The target was an outer membrane protein beta-barrel domain-containing protein from Parashewanella.

Target sequence: MKSLTAVALIISSVLLSSQAQADSANGVAIKAGSAGAGIEYYTGISDNVNLRFGINGFNYDDDFTENDITYEAEIQLRSASVVFDYHPWDSSSFRLSAGAYYNGNKVNAAAQAIDGEYEFNGDVYQVEDVASADGKIEFKKVAPYIGFGWSASPTSTSSWAFNLDIGAFYQDTPESQLNVTCGAALEQTLCDQLLADVRIEQDKLEEDIQEYKWYPVVTLGVLYRF

Starting minibinder: HHHHSILEKIFDMLLDKDFVLSFIRKGLPAMFKLEGLSEEEANKKGEIYFKIVEKNYDDDEKMDKFAILHFAYAINPTKETFKKLTSYLDSLA

Structure prediction before any mutation:
């Protein structure tokens, strides 16, 4: 099946299901939580099932010091989502949720080479030995999501509802990158040792972050239905 | 095998046969509810048409025409757009 055909069939089916419902089938929400701040668009598929599309964003920058070297750290939360909600009980706000996240989250750190010492794989290097040092952690882009929560019940006629979502998406093993450039005056054998130590340090970092395959999603929001 | 952006991987998931068919299965009874049938009758007729669509799912030309007529009804639900859609589905039976 062609992708345009499938999208057209999904959209037209959603439009028909929404028009056939007697109550508000569509909505927008603002939300905040572990994925950042965001917005969601809701559309009803049936009395007990809705589909929602979301985007999230948050930036945080800070400095931290390790071995007298100051690092400029940046956390970028960026994601998009497509999530189905199922309300097993018509009078309850409780829902079960499943879908997918597009995970664009990143962690970056760059050294400010003013003072101090670098340490890689237990070996210590002077500021002059390193021209630049930066690191990055990235996650698998498409991640399945599962969760539960509360929103407007299927029988509610209120335009407003509070949303609470508790779940996680599976981001698999994160990827890390340590980029280190040898200082201009560093002898080739010491440069080779530095880069070997950096590679080992990168492997240790990847081993340490393997436990973070699941990203917890805890969100609070306000939904307006129309 | 080929390289995909993350957006392309999301669209590949949306192209799953059972996923697409689940939406069609909900939409077909809804069109009958809009035409004034009871929920029970709309579900019966919707399931008949769903079986026709499911049988023809792998025929791209038939599914493209179904999508056009289905979308046309969804954005403008009139007796004419309903008749065009149902006449086409009946011809596939």
């Amino acid at each position: 099946m062609k992708s345009l055909t499938a999208v057209a069939l999904i959209i037209s089916s959603v439009l028909l299901s929404s028009q056939a419902q007697a109550d508000s089938a569509n909505g927008v929400a603002i939300k905040a939580g572990s994925a950042g701040a965001g917005i969601e668009y809701y559309t009803g598929i049936s009395d007990n099932v809705n589909l929602r599309f979301g985007i999230n964003g948050f930036n945080y920058d800070d400095d931290f010091t390790e071995n007298d070297i100051t690092y400029e750290a940046e956390i970028q939360l960026r994601s998009a989502s497509v999530v189905f909600d199922y309300h097993p009980w018509d009078s309850s706000s409780f829902r079960l949720s499943a879908g997918a996240y597009y995970n664009g989250n990143k962690v970056n750190a760059a050294a400010q080479a003013i003072d101090g010492e670098y340490e890689f794989n237990g070996d210590v290097y002077q500021v002059e030995d390193v021209a630049s040092a930066d690191g990055k952690i990235e996650f698998k882009k498409v991640a399945p999501y599962i969760g539960f929560g509360w929103s407007a019940s299927p029988t509610s006629t209120s335009s407003w509802a509070f949303n609470l979502d508790i779940g996680a998406f599976y981001q698999d093993t994160p990827e890390s990158q340590l980029n280190v450039t040898c200082g201009a005056a560093l002898e080739q054998t010491l440069c080779d040792q530095l880069l070997a130590d950096v590679r080992i340090e990168q492997d240790k970092l990847e081993e340490d972050i393997q436990e973070y395959k699941w990203y917890p999603v805890v969100t609070l929001g306000v939904l307006y239905r129309f | 095998h080929h390289h995909h952006s993350i957006l392309e991987k999301i669209f590949d998931m949306l192209l799953d046969k059972d996923f697409v068919l689940s939406f069609i299965r909900k939409g077909l009874p809804a069109m009958f509810k809009l035409e004034g049938l009871s929920e029970e009758e709309a579900n019966k007729k919707g399931e008949i048409y769903f079986k026709i669509v499911e049988k023809n799912y792998d025929d791209d030309e038939k599914m493209d025409k179904f999508a056009i007529l289905h979308f046309a009804y969804a954005i403008n639900p009139t007796k004419e757009t309903f008749k065009k859609l149902t006449s086409y589905l009946d011809s596939l039976a």

Every structure here was computed, and each effect reflects how a modelled interface was rated, with nothing measured.

Round 1 made F23Y, A30I, L34F and D60H in the binder and was predicted to weaken binding against the starting design, which remained the baseline. Binder F23 had rested on target I10 and V14, A30 on target L16, and L34 on target Q19 and A20. Larger side chains may have crowded these contacts, but the variant could not be placed reliably.

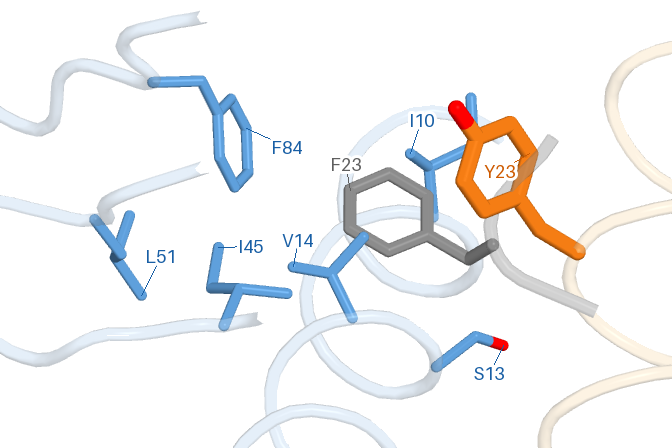
F23Y near target I10, S13 and V14, with the old side chain gray, the new one orange and target residues blue. Here and below, any dashes link polar atoms that lie close in one sampled model; only those that persist from model to model count as bonds in the text.

Round 2, L14Q with K26R, left predicted affinity about the same, and the baseline stayed. The pose shifted, and binder R26 hydrogen-bonded to target N48, where the lysine had only grazed target S17. Position 14 touched the target lightly with either side chain.

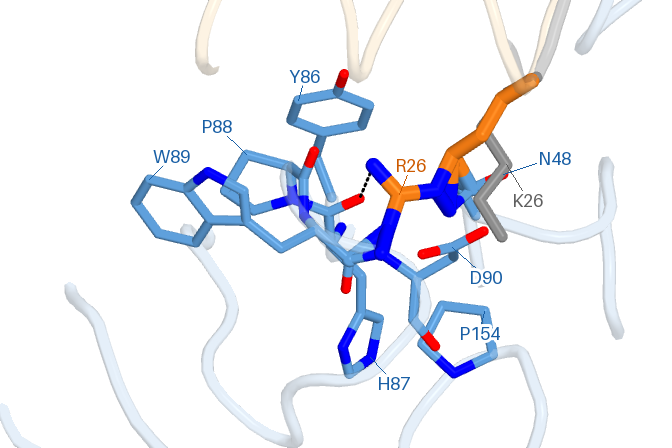
K26R near target N48, P88 and D90, with the old binder laid onto the new pose.

In round 3, H70Q and P77R were expected to enhance affinity, and both entered the baseline. Binder Q70 gave up the histidine's contact with target L9, kept its hydrogen bond to target S12 and added one to S13. Binder R77 hydrogen-bonded to target Q19, which proline had only brushed. Flexible polar side chains seemed to suit these polar spots, though neither edit was tested alone.

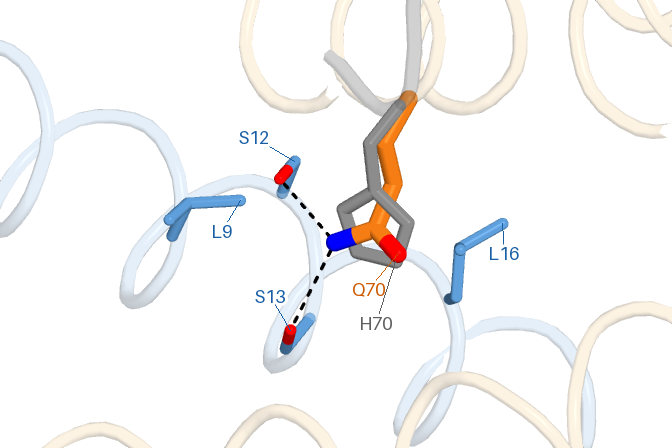
H70Q near target S12, S13 and L16, with the old binder laid onto the new pose.

Round 4 combined I10L, F23L, I24F and G27T, which were predicted to weaken binding and were dropped. No dependable pose emerged. Binder F23 had lain against target I10, V14 and Y86, and I24 against target L9. Binder G27 sat near target S13, L16 and S17, where threonine may have lacked room.

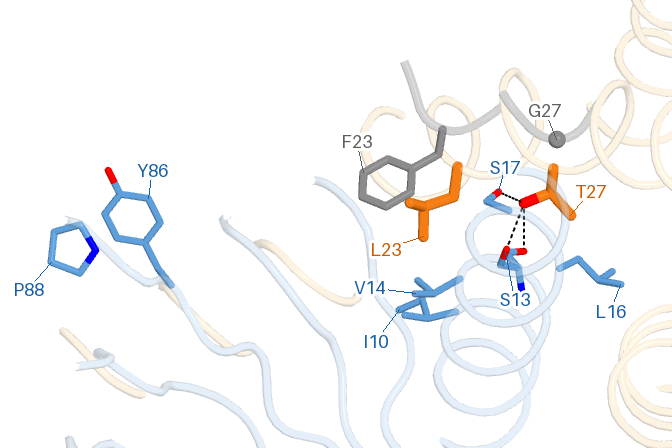
F23L and G27T near target I10, S13, S17 and Y86.

Round 5 brought M13L, G27Q, L34V and R77T, a set expected to reduce affinity sharply. The baseline was kept. Shortening binder L34 and R77 may have cost their contacts around target Q19, but the model was too uncertain to show this.

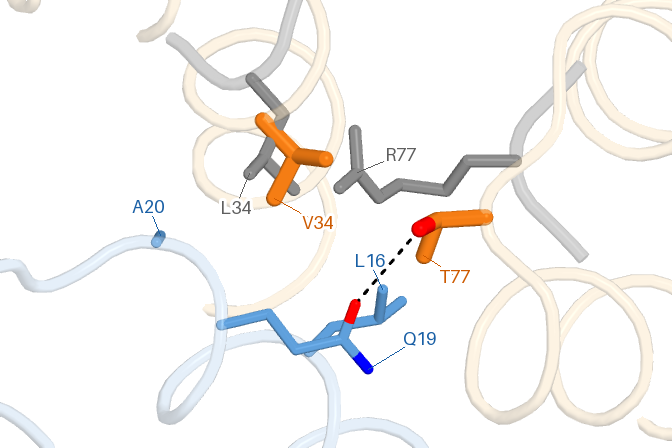
L34V and R77T near target L16, Q19 and A20.

For round 6, M13V, G27S, Y57L and A67I gave weaker predicted binding and were discarded. Binder I67 reached target T5 and A8 as well as L9, and S27 settled against target S13 and L16. However, the pose moved, and binder D64 lost its salt bridge to target K2. Added bulk may have displaced the target helix, trading old contacts for new ones.

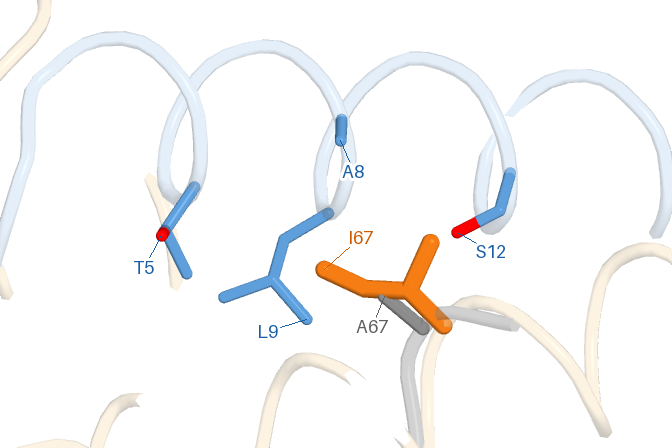
A67I near target T5, A8 and L9, with the old binder laid onto the new pose.

Round 7 tried L34Q, Y57E, A74R and R77K. Predicted affinity fell steeply, so none was retained. Binder A74 had nestled against target S12, L15 and L16, a largely nonpolar site that probably suited a long, charged arginine poorly. With no trustworthy pose, that remained an inference.

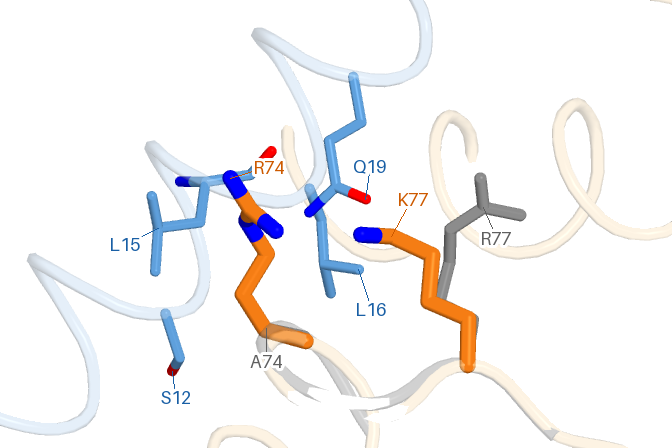
A74R and R77K near target L15, L16 and Q19, with the variant laid onto the earlier pose.

In round 8, I24N, D64S, F71Y and A74K were predicted to weaken binding greatly and were set aside. The binder's placement was again unresolved. Serine could not reproduce binder D64's salt bridge with target K2, and lysine put another long, charged side chain at position 74. Either could have contributed.

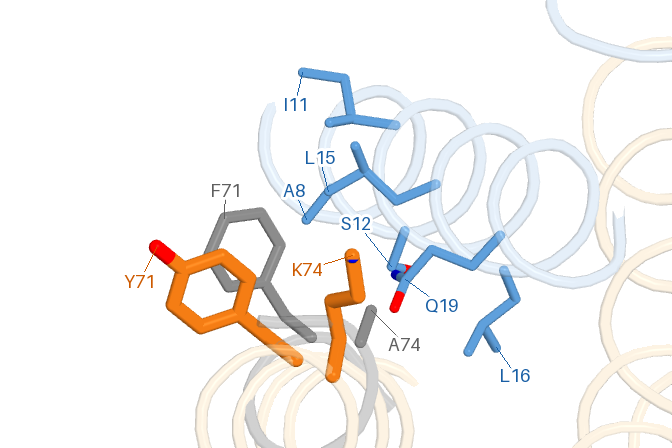
A74K and F71Y near target S12, L15 and L16, with the variant laid onto the earlier pose.

Round 9, with I10M, S22I, L34N and Q70T, was expected to reduce affinity, and the baseline held. Threonine may have been too short for binder Q70's hydrogen bonds to target S12 and S13, while asparagine replaced a leucine that had covered target L16. No reliable pose was available to check either idea.

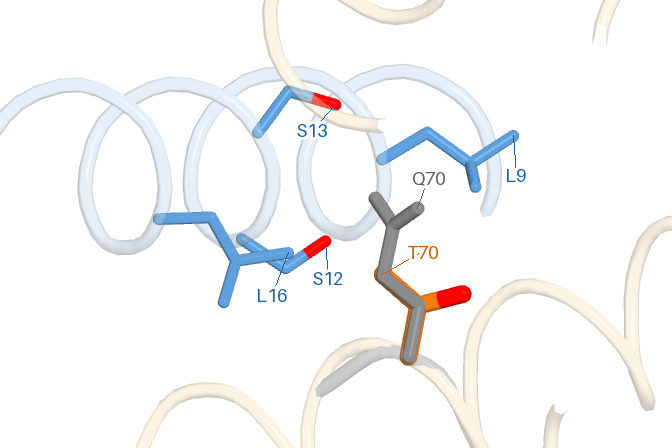
Q70T near target S12 and S13, with the variant laid onto the earlier pose.

Round 10 changed only A30L, which was predicted to weaken binding and was not kept. The binder's alanine had rested on target L16, whereas leucine met the polar S17 instead. This suggested that a small side chain fitted better here.

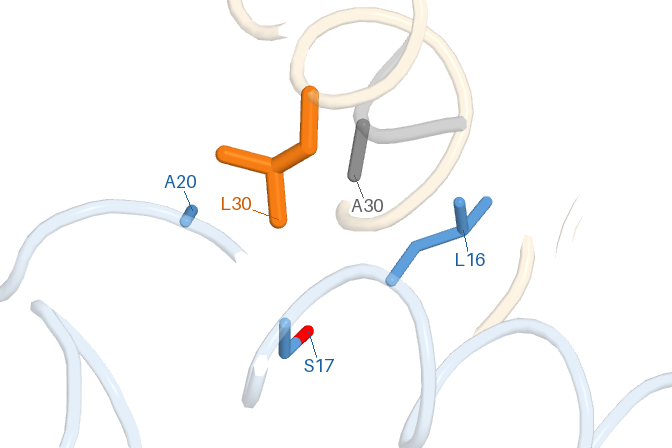
A30L near target L16, S17 and A20.

Round 11 grouped M13L, M63A, D64L and Q70F. Expected affinity dropped, and the edits went no further. Binder F70 still touched target S12 and L16 but could not hydrogen-bond to the serines. Binder L64 met target M1 in place of the polar links to K2 and T5, while A63 lost contact with target M1. In the shifted pose, nonpolar contacts apparently did not make up for the lost polar ones.

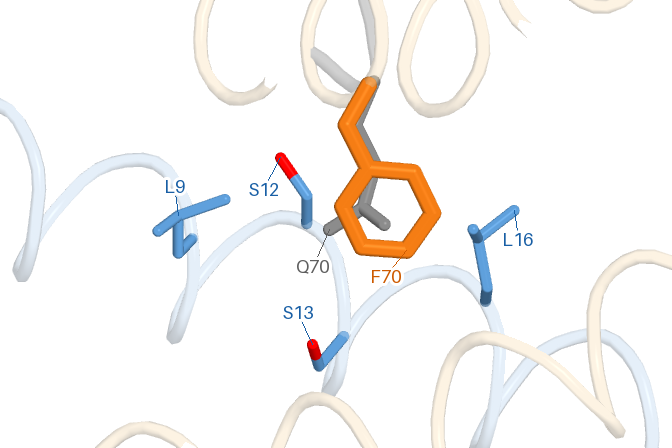
Q70F near target S12, S13 and L16, with the old binder laid onto the new pose.

In round 12, I10W and F19L made little difference to predicted binding, leaving the baseline in place. As the pose shifted, binder W10 gained a contact with target I146, while L19 lost the phenylalanine's contact with target I10. The two may have offset each other.

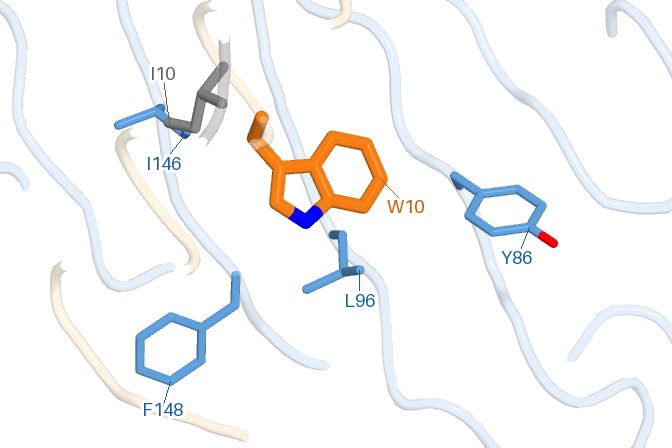
I10W near target L96, I146 and F148.

Round 13 introduced I6F, F19L, F23T and F71M, which were predicted to strengthen binding and joined the baseline. Binder position 6 had lacked a steady contact, but phenylalanine lay across target I146, F148, I166 and G167, a nonpolar patch on the barrel strands. Binder L19 now met target I10, P88, W89 and L96, unlike in round 12, so its role seemed to depend on the surrounding edits. Binder T23 lost target V14 but added a hydrogen bond to Y86, and M71 extended from target S12 to A8 and I11. Gripping both helix and barrel plausibly helped, though no single edit could be credited.

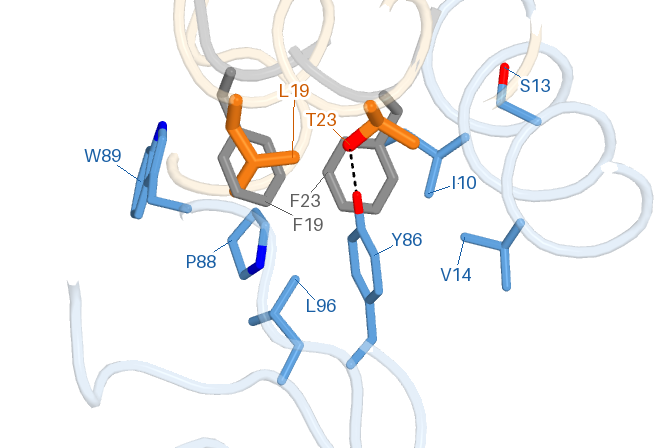
F23T and F19L near target I10, Y86, P88 and W89.

Round 14 applied L19A, S22I, K26Y and I75V, was expected to reduce affinity, and was not adopted. Binder A19 lost the leucine's nonpolar contacts. The hydrogen bonds from binder S22 and K26 to the backbone of target P88 disappeared, as did K26's salt bridge with target D90. The pose moved and binder F6 lost contacts on the strands, suggesting that the hold on this loop had helped position it.

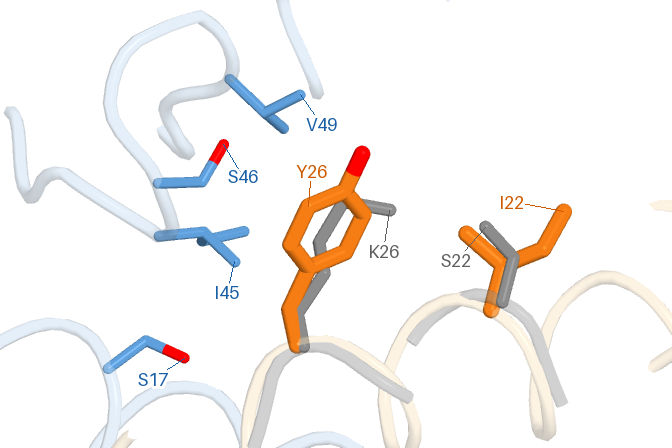
K26Y and S22I near target S17, I45 and V49, with the old binder laid onto the new pose.

Round 15 made the single edit V20Q, which was predicted to strengthen binding greatly and became part of the baseline. Binder Q20 kept the valine's contact with target M1 and also reached target A6, hydrogen-bonding to its backbone, which a valine side chain cannot do. Binder D60 gained a hydrogen bond to the backbone of target M1, although I24 lost target L9. The amide probably helped secure the target's N-terminal end.

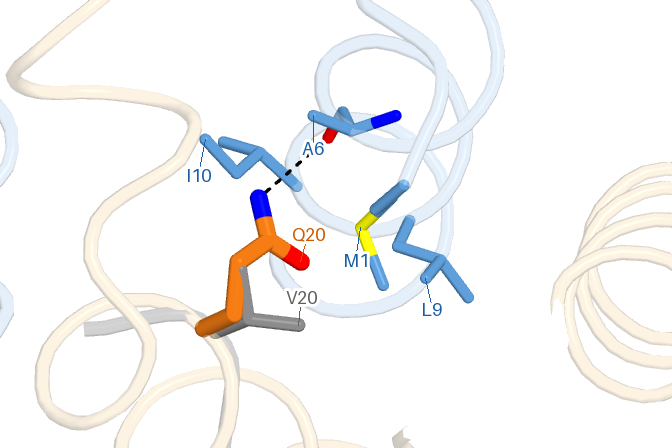
V20Q near target M1, A6, L9 and I10.

In round 16, A67G left expected affinity essentially unchanged, and alanine was retained. Binder A67 had rested on target L9, while glycine only skimmed target A8 and L9. The methyl group evidently added little.

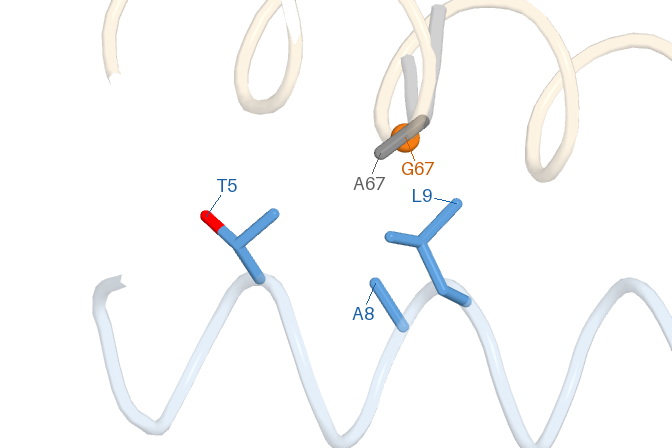
A67G near target T5, A8 and L9.

The best design came from round 15 and carried I6F, F19L, V20Q, F23T, H70Q, F71M and P77R. Its interface was modelled with confidence, and it was predicted to bind far more strongly than the start.

Final sequence: HHHHSFLEKIFDMLLDKDLQLSTIRKGLPAMFKLEGLSEEEANKKGEIYFKIVEKNYDDDEKMDKFAILQMAYAINRTKETFKKLTSYLDSLA

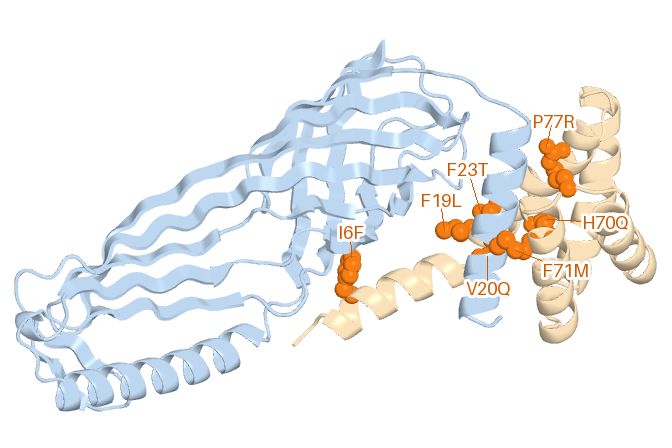
The whole final complex, with the target pale blue, the binder pale orange and side chains that differ from the start as orange spheres.

Overall, the predictions favored a binder that held both the target's N-terminal helix and the adjacent barrel surface. Along the helix, they favored polar partners: binder Q20 for the backbone of target A6, D64 for target K2 and T5, Q70 for target S12 and S13, and R77 for target Q19. Between these lay nonpolar binder residues, with small ones at 30, 67 and 74, leucine at 34 and methionine at 71. On the barrel, the favored design placed binder F6, I10 and M13 around target F148, and L19 against target P88, W89 and L96. Binder S22, T23 and K26 supplied polar links to target P88, Y86 and D90.

The clearest evidence came from single edits, which favored glutamine at binder position 20 and argued against leucine at 30. Grouped edits suggested, less certainly, avoiding bulk at 27 and 67, long charged side chains at 74, replacement of L34, and loss of the polar contacts at 22, 26, 64, 70 and 77.